The target is a DUF3861 domain-containing protein from Rheinheimera sp.

Target sequence: MQHHYRVQLQKLDDSAAVLQFDCQNHDDIFAILARSQGKLKLTETEHQALIVGLKLFSEVMMQHRKEELFKEFQPHFKQFIGHLKRTVRGSGPEVSE

Starting minibinder sequence: RSFRERVLARIKDPDERRLAAEIFDEITEEEEEEMERYIRGVSGEELFPAVMRFYFRLLLLHQ

Co-folded model of the target and the binder:
């Protein structure tokens, strides 16, 4: 199931500096955010940036995985995801608010 | 022929096959069954990307 997103980046100190684009992702990024909330030692905004950044990057990387730029990174990406998964799984259940 | 063997045989790039094998070594039987459902109907050059996406998705599925 493909999920469709609109991404908007607005520079806070320059209202004319806006980037907007539509993209697709194989995952519900909001579900990932909810499941991983409070499980990393990050602020809420750092967590949002990390997860959104990873999902947007990984979609592009997989679409171009045979290109030299991305091919050499794949084992490192897999390793990082493994560490992320173990961290989320091992940190205990609920870090509240 | 196990599900693992069928998937690995269809991934032609040896580096990608090795990463997929590592993923299979790291998941449980339940997670492997979930992977089979997740990648049902996926073929060709999309197979390895689907395995990698499933691996990331385990953050959602593991209880």
């Amino acid at each position: 199931m493909q999920h469709h997103y609109r991404v908007q980046l607005q520079k806070l100190d320059d209202s004319a500096a806006v980037l907007q684009f539509d993209c697709q992702n194989h995952d519900d990024i909001f579900a990932i955010l909810a499941r991983s909330q409070g499980k990393l030692k990050l602020t809420e905004t750092e967590h949002q940036a990390l997860i959104v950044g990873l999902k947007l990057f990984s979609e592009v990387m997989m679409q171009h995985r045979k290109e030299e730029l991305f091919k050499e990174f794949q084992p490192h990406f897999k390793q990082f995801i493994g560490h992320l998964k173990r961290t989320v799984r091992g940190s205990g259940p609920e870090v509240s608010e | 022929r196990s599900f693992r063997e069928r998937v690995l045989a269809r991934i032609k790039d040896p580096d990608e096959r090795r990463l997929a094998a590592e993923i299979f070594d790291e998941i449980t039987e339940e997670e492997e069954e979930e992977m089979e459902r997740y990648i049902r109907g996926v073929s060709g050059e999309e197979l390895f990307p689907a395995v990698m996406r499933f691996y990331f998705r385990l953050l959602l599925l593991h209880q």

All structures, and the direction of every shift in binding, are computational predictions that no measurement has confirmed.

The first round makes Glu16Thr + Phe48Thr in the binder, and the variant scores far below the starting design, which remains the parent sequence. Glu16, in helix 2, lies against target Arg65 and forms a salt bridge with it, while Phe48, in helix 4, only grazes target Arg65 and Gln74. Threonine is short, uncharged and a poor helix former, so either change could do harm. The variant cannot be placed on the target with confidence, leaving its contacts unknown.

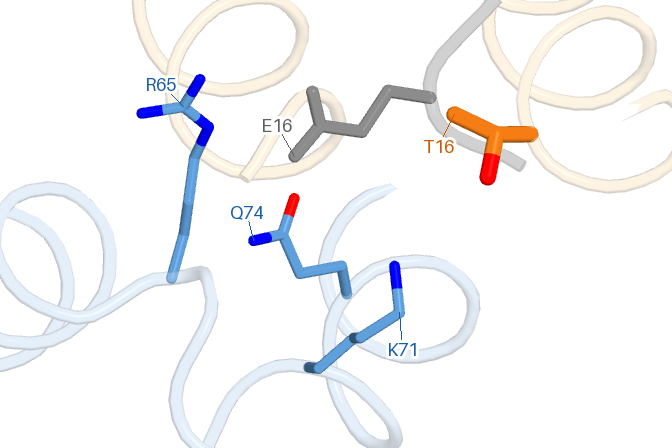
Glu16Thr is overlaid on the parent's pose near target Arg65, Lys71 and Gln74, with the old side chain gray, the new one orange and target residues blue. Each close-up shows one of several predicted models, with close polar atoms joined by dashes; the discussion ignores those that don't recur across predictions.

Round 2 tries Glu26Asp, which is predicted to be neutral and is not kept. Shortening this helix 2 acid trades a salt bridge with target Lys78 for bridges with target Lys85 and Arg86, plus a backbone hydrogen bond to Lys85. Binder Met52 meanwhile loses its contact with target Phe77, so gains and losses may cancel.

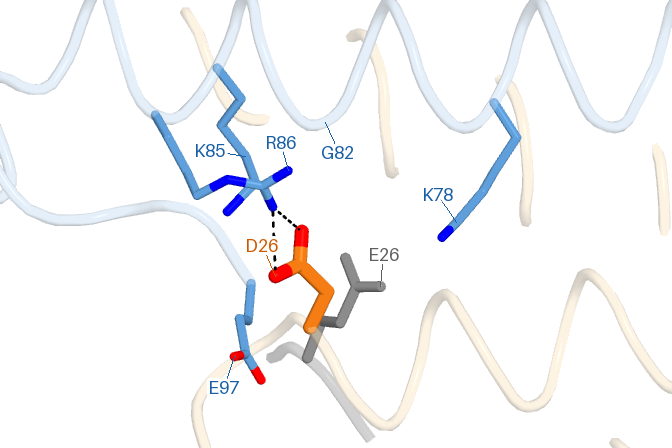
Glu26Asp is shown with target Lys78, Lys85 and Arg86.

In round 3, Met52Gln + Arg57Tyr comes out behind in the prediction and is dropped. Both positions are in helix 4. Methionine rests against target Met62, Phe77 and Lys78, whereas the polar glutamine keeps only Met62. Tyr57 touches target Asp27 but cannot replace arginine's salt bridge to it. Lost hydrophobic packing is a plausible cause, although this round does not separate the two changes.

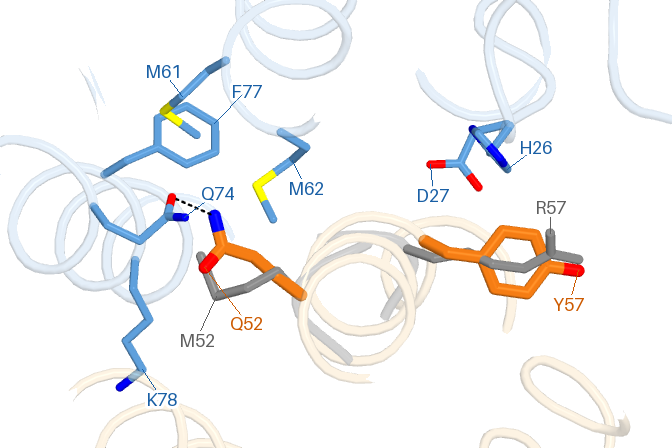
Met52Gln + Arg57Tyr is shown with target Asp27, Met62, Phe77 and Lys78.

Round 4 makes Arg57Gln alone and scores level with the parent sequence, which stays. The salt bridge to target Asp27 disappears, and glutamine only brushes that residue and target Ile32. Binder Tyr38 picks up a hydrogen bond to Asp27, so the bridge is perhaps compensated for, or was worth little.

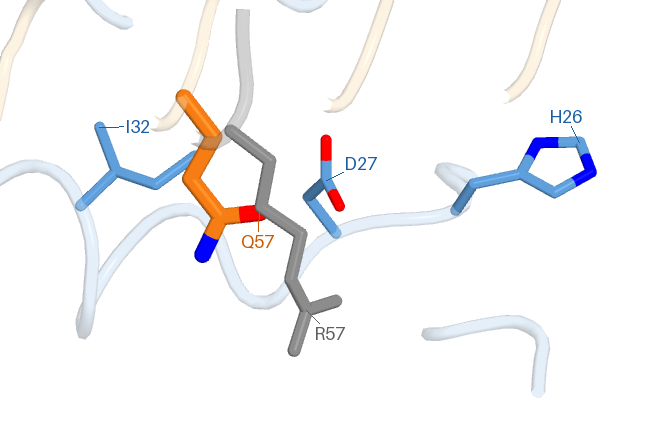
Arg57Gln appears beside target His26, Asp27 and Ile32.

Tyr38Phe + Phe48Trp, in round 5, is predicted to be neutral and is set aside. Position 38, in helix 3, has no consistent contact with the target with either ring. The larger Trp48 reaches target Met62 and hydrogen bonds to target Gln74, and binder Met52 gains contact with target Ile81. These added contacts look useful but bring no predicted advantage.

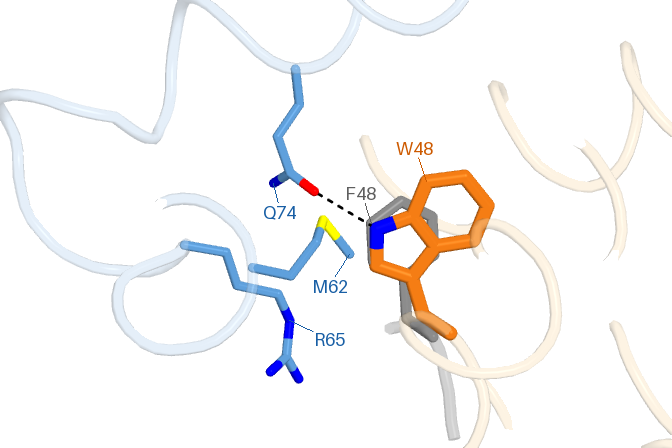
Phe48Trp is drawn with target Met62, Arg65 and Gln74.

Round 6 introduces Glu26Lys, which is predicted to be strongly deleterious and is discarded. The acid that paired with target Lys78 becomes a base, and no reliable bound arrangement emerges. Repulsion from the target's Lys78, Lys85 and Arg86 is the likely reason. It would explain why aspartate is tolerated here and lysine is not: charge seems to matter more than length.

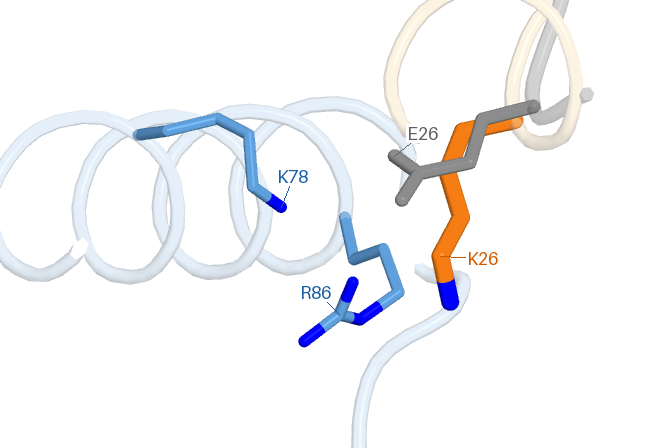
Glu26Lys is shown with target Lys78 and Arg86.

With Arg57Ala, round 7 comes out even in the prediction, and the parent sequence is unchanged. Alanine removes most of the side chain and leaves only a faint contact with target Asp27. Together with the glutamine result, this suggests that the salt bridge is dispensable. It also makes Met52Gln the likelier culprit in round 3, though a penalty specific to Tyr57 remains possible.

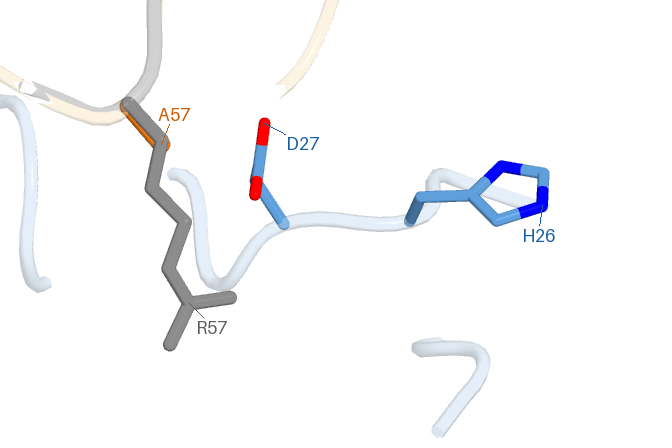
Arg57Ala appears next to target His26 and Asp27.

Round 8 tests Glu33Arg, which scores about the same as the parent sequence and is not adopted. Neither side chain at this helix 3 position engages the target consistently. Unlike the charge reversal at position 26, this one lies away from the target's charges, which probably explains its lack of effect.

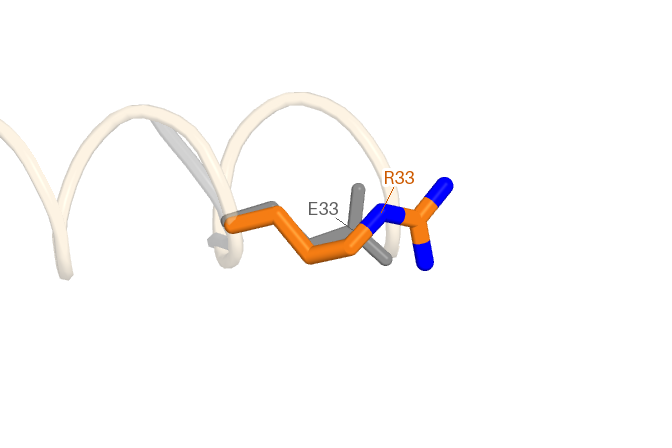
Glu33Arg is shown with no target residue near enough to draw.

In round 9, Glu31Asp + Leu60Phe is superior by the score and becomes the parent sequence. Leu60, near the end of helix 4, lies against target Ala31 and Ile32, while phenylalanine reaches target Ile32, Ser36 and Ile51. In helix 3, the shorter Asp31 gives up the salt bridge to target Arg89, and binder His62 also stops packing against that arginine. The larger ring filling a mostly hydrophobic patch is the more plausible source of the gain, but it is not tested alone.

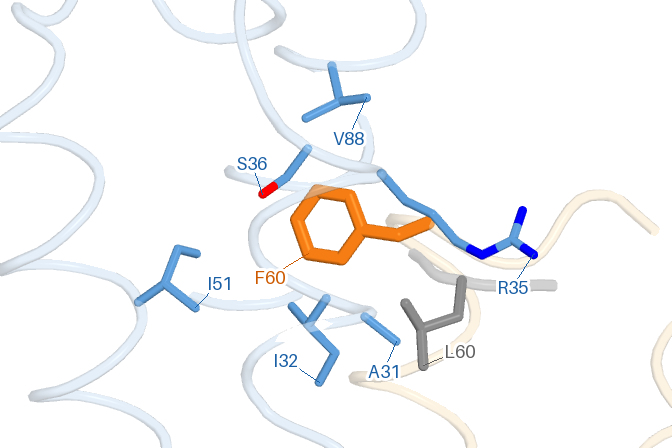
Leu60Phe is drawn among target Ala31, Ile32, Ser36 and Ile51.

Glu46Asp, in round 10, is predicted to be neutral and is not carried forward. This helix 4 glutamate makes only glancing contact with target His26, and aspartate has no lasting contact at all. With the charge preserved, there appears to be little to lose.

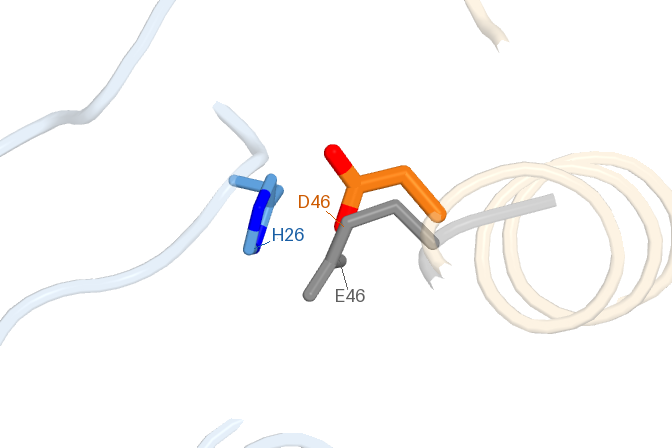
Glu46Asp is shown near target His26.

Round 11 combines Glu22Gln + Phe60Tyr and scores on a par with the parent sequence, which is retained. In helix 2, Gln22 reduces a salt bridge with target Lys78 to a slight touch. Tyr60 keeps target Ile32 but exchanges Ser36 and Ile51 for packing and a backbone hydrogen bond with target Arg35. Unless the changes offset each other, position 60 accepts either aromatic ring and the charge at position 22 is not essential.

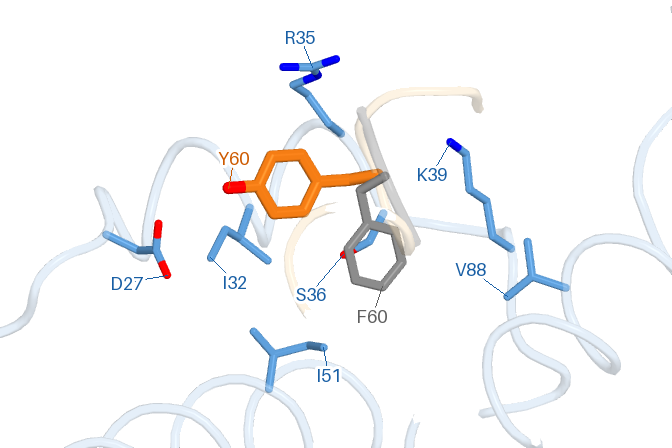
Phe60Tyr appears with target Ile32, Arg35, Ser36 and Ile51.

Leu19Trp + Ile23Lys, in round 12, comes out far behind in the prediction and is rejected. In the parent sequence, these helix 2 residues make nonpolar contacts, Leu19 with target Gln74 and Pro75, and Ile23 with target Lys78. The variant has no dependable placement from which to read contacts. Tryptophan may be too bulky, the new lysine may repel Lys78, or both.

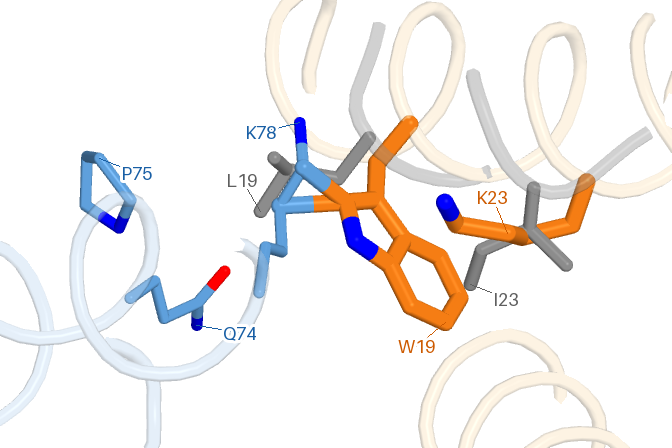
Leu19Trp + Ile23Lys is shown with target Gln74, Pro75 and Lys78.

Round 13 makes Leu19Phe + Glu45Lys, which is inferior by the score and is not kept. Phe19 preserves leucine's contacts and adds target Lys78. In helix 4, Glu45 has a backbone hydrogen bond to target Arg65 and a salt bridge to target Lys66, and lysine loses both. The binder also shifts, separating its Asp13 from target Lys71 and its Phe48 and Pro49 from target Met62, while making some new contacts further along helix 4. A positive charge beside two basic residues is a reasonable suspect, though the larger ring could contribute.

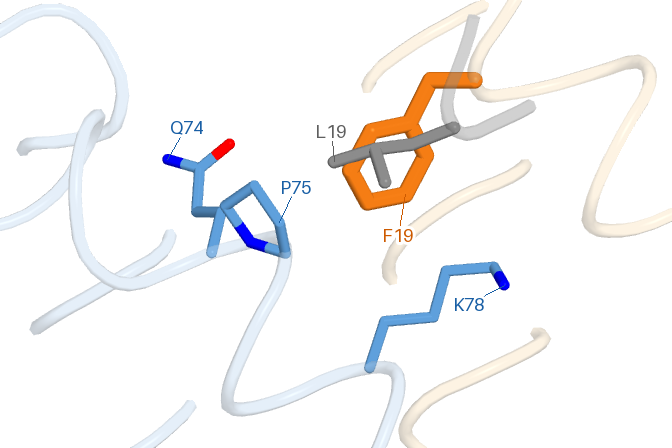
Leu19Phe is drawn beside target Gln74, Pro75 and Lys78.

In round 14, Tyr55Leu is predicted to be neutral, so tyrosine stays. From the middle of helix 4, the ring lies across target Lys78, Ile81 and Gly82. Leucine keeps the first two and touches target Lys85 in place of Gly82. The position appears to need nonpolar bulk more than a ring or a hydroxyl group.

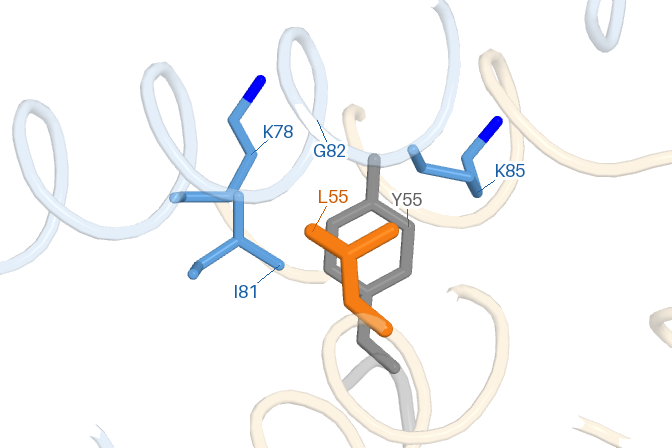
Tyr55Leu is shown with target Lys78, Ile81, Gly82 and Lys85.

Round 15 brings Glu26Asp + Asp31Glu + Gly44Ala + Leu59Val, which scores above the parent sequence and replaces it. Asp26 again moves from target Lys78 to Lys85 and Arg86, and the restored Glu31 recovers its salt bridge to target Arg89. In helix 4, Val59 keeps target Leu84 and Lys85 while exchanging Ile81 for Val88, and binder Leu58 gains a backbone hydrogen bond to Arg89. Position 44 has no steady contact before or after, though alanine may stabilize helix 4 better than glycine. No single change can take the credit, and Glu26Asp alone was neutral in the starting design.

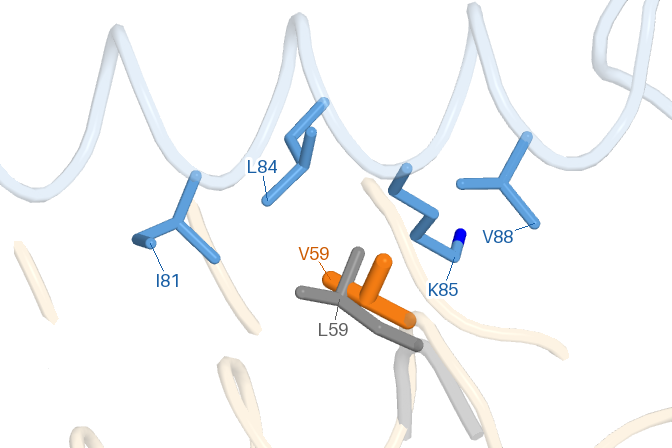
Leu59Val appears among target Ile81, Leu84, Lys85 and Val88.

Glu16Trp, in round 16, is predicted to be beneficial and enters the parent sequence. Glutamate offers a salt bridge to target Arg65. Tryptophan instead lies against target Arg65, Lys66 and Lys71 and hydrogen bonds to target Gln74. Arginine and lysine have long hydrocarbon stems, so a broad ring can suit a basic patch, and this probably underlies the gain. Arg65 also finds a new acidic partner in binder Glu46, while binder Asp15 gains contact with Lys71.

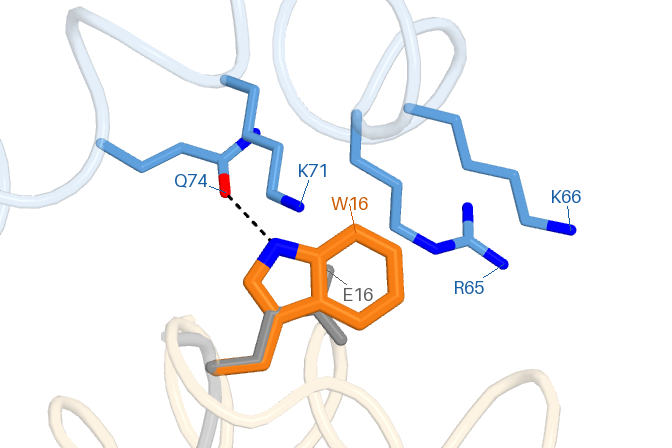
Glu16Trp is drawn with target Arg65, Lys66, Lys71 and Gln74.

Round 17 tries Leu61Glu, which comes out level in the prediction and is not adopted. At the end of helix 4, both side chains rest against target Arg35, and glutamate adds a salt bridge. An ion pair at the edge of an interface competes with water, which may be why it adds so little.

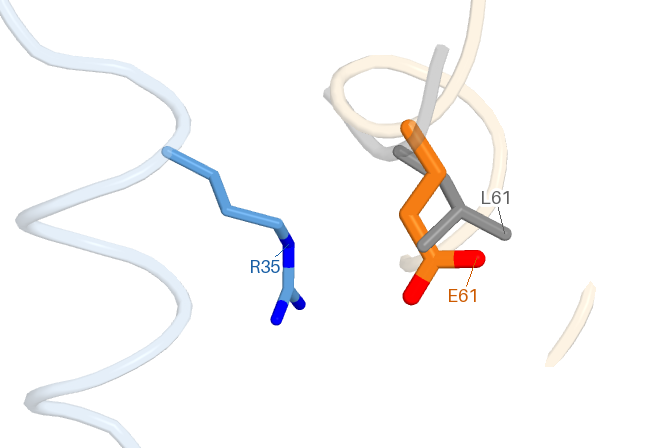
Leu61Glu is shown next to target Arg35.

In round 18, Trp16Glu + Glu22Gln scores below the parent sequence and is dropped. Position 16 returns to a salt bridge with target Arg65, giving up the ring's packing and hydrogen bond, and binder Glu46 loses its own bridge to that arginine. Gln22 replaces a salt bridge to target Lys78 with a hydrogen bond and packing. Given round 16, and the neutral pair containing Glu22Gln in round 11, losing tryptophan is the more likely cause.

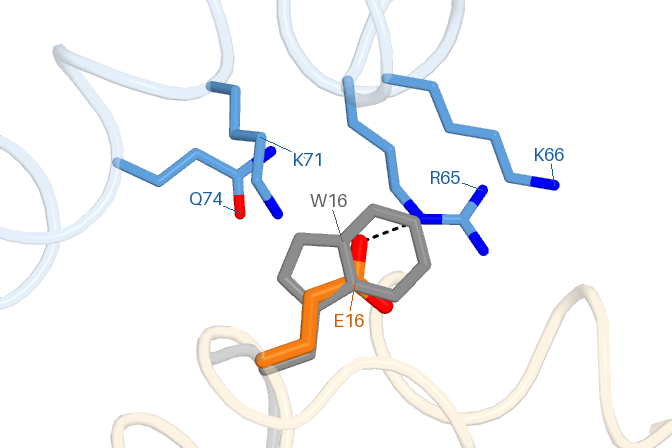
Trp16Glu appears with target Arg65, Lys66, Lys71 and Gln74.

The best design overall is the one from round 16, which differs from the start by Glu16Trp + Glu26Asp + Gly44Ala + Leu59Val + Leu60Phe. It comes out far ahead of the starting design in the prediction, and its interface is modelled with confidence.

Final sequence: RSFRERVLARIKDPDWRRLAAEIFDDITEEEEEEMERYIRGVSAEELFPAVMRFYFRLVFLHQ

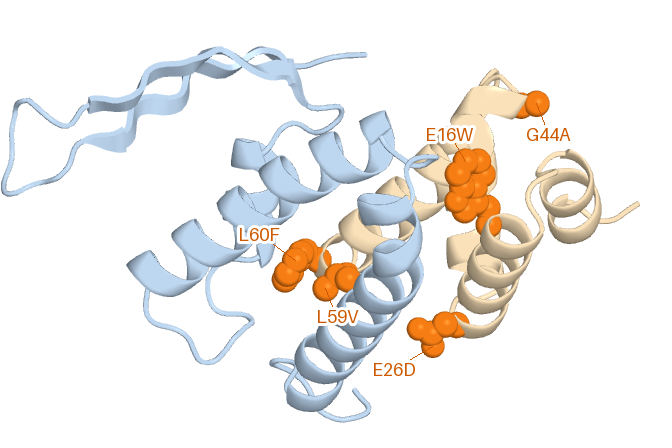
The whole final complex shows the target in pale blue, the binder in pale orange and the side chains that differ from the start as orange spheres.

For this target, the predictions favor a hydrophobic face on helix 4 with acids around it. Binder Phe48, Pro49 and Met52 cover target Met62, while binder Tyr55 and Phe56 meet target Ile81, and binder Val59 and Phe60 reach target Leu84, Val88 and Ile51. Position 52 seems best left nonpolar, position 55 accepts tyrosine or leucine, and position 60 appears to favor an aromatic ring. On helix 2, the clearest single gain is tryptophan at position 16, lying against target Arg65, Lys66 and Lys71, and moderately sized aliphatic residues remain the safest choice at positions 19 and 23.

Because the surrounding target surface is rich in lysine and arginine, the predictions favor an acid of either length at binder position 26 and support keeping glutamate at 45. Salt bridges from positions 57 and 61 appear optional. The clearest thing to avoid is lysine at 26. Lysine at 23 or 45, large rings at 19, glutamine at 52 and threonine at 16 or 48 are also suspect, although each scored poorly only as part of a pair.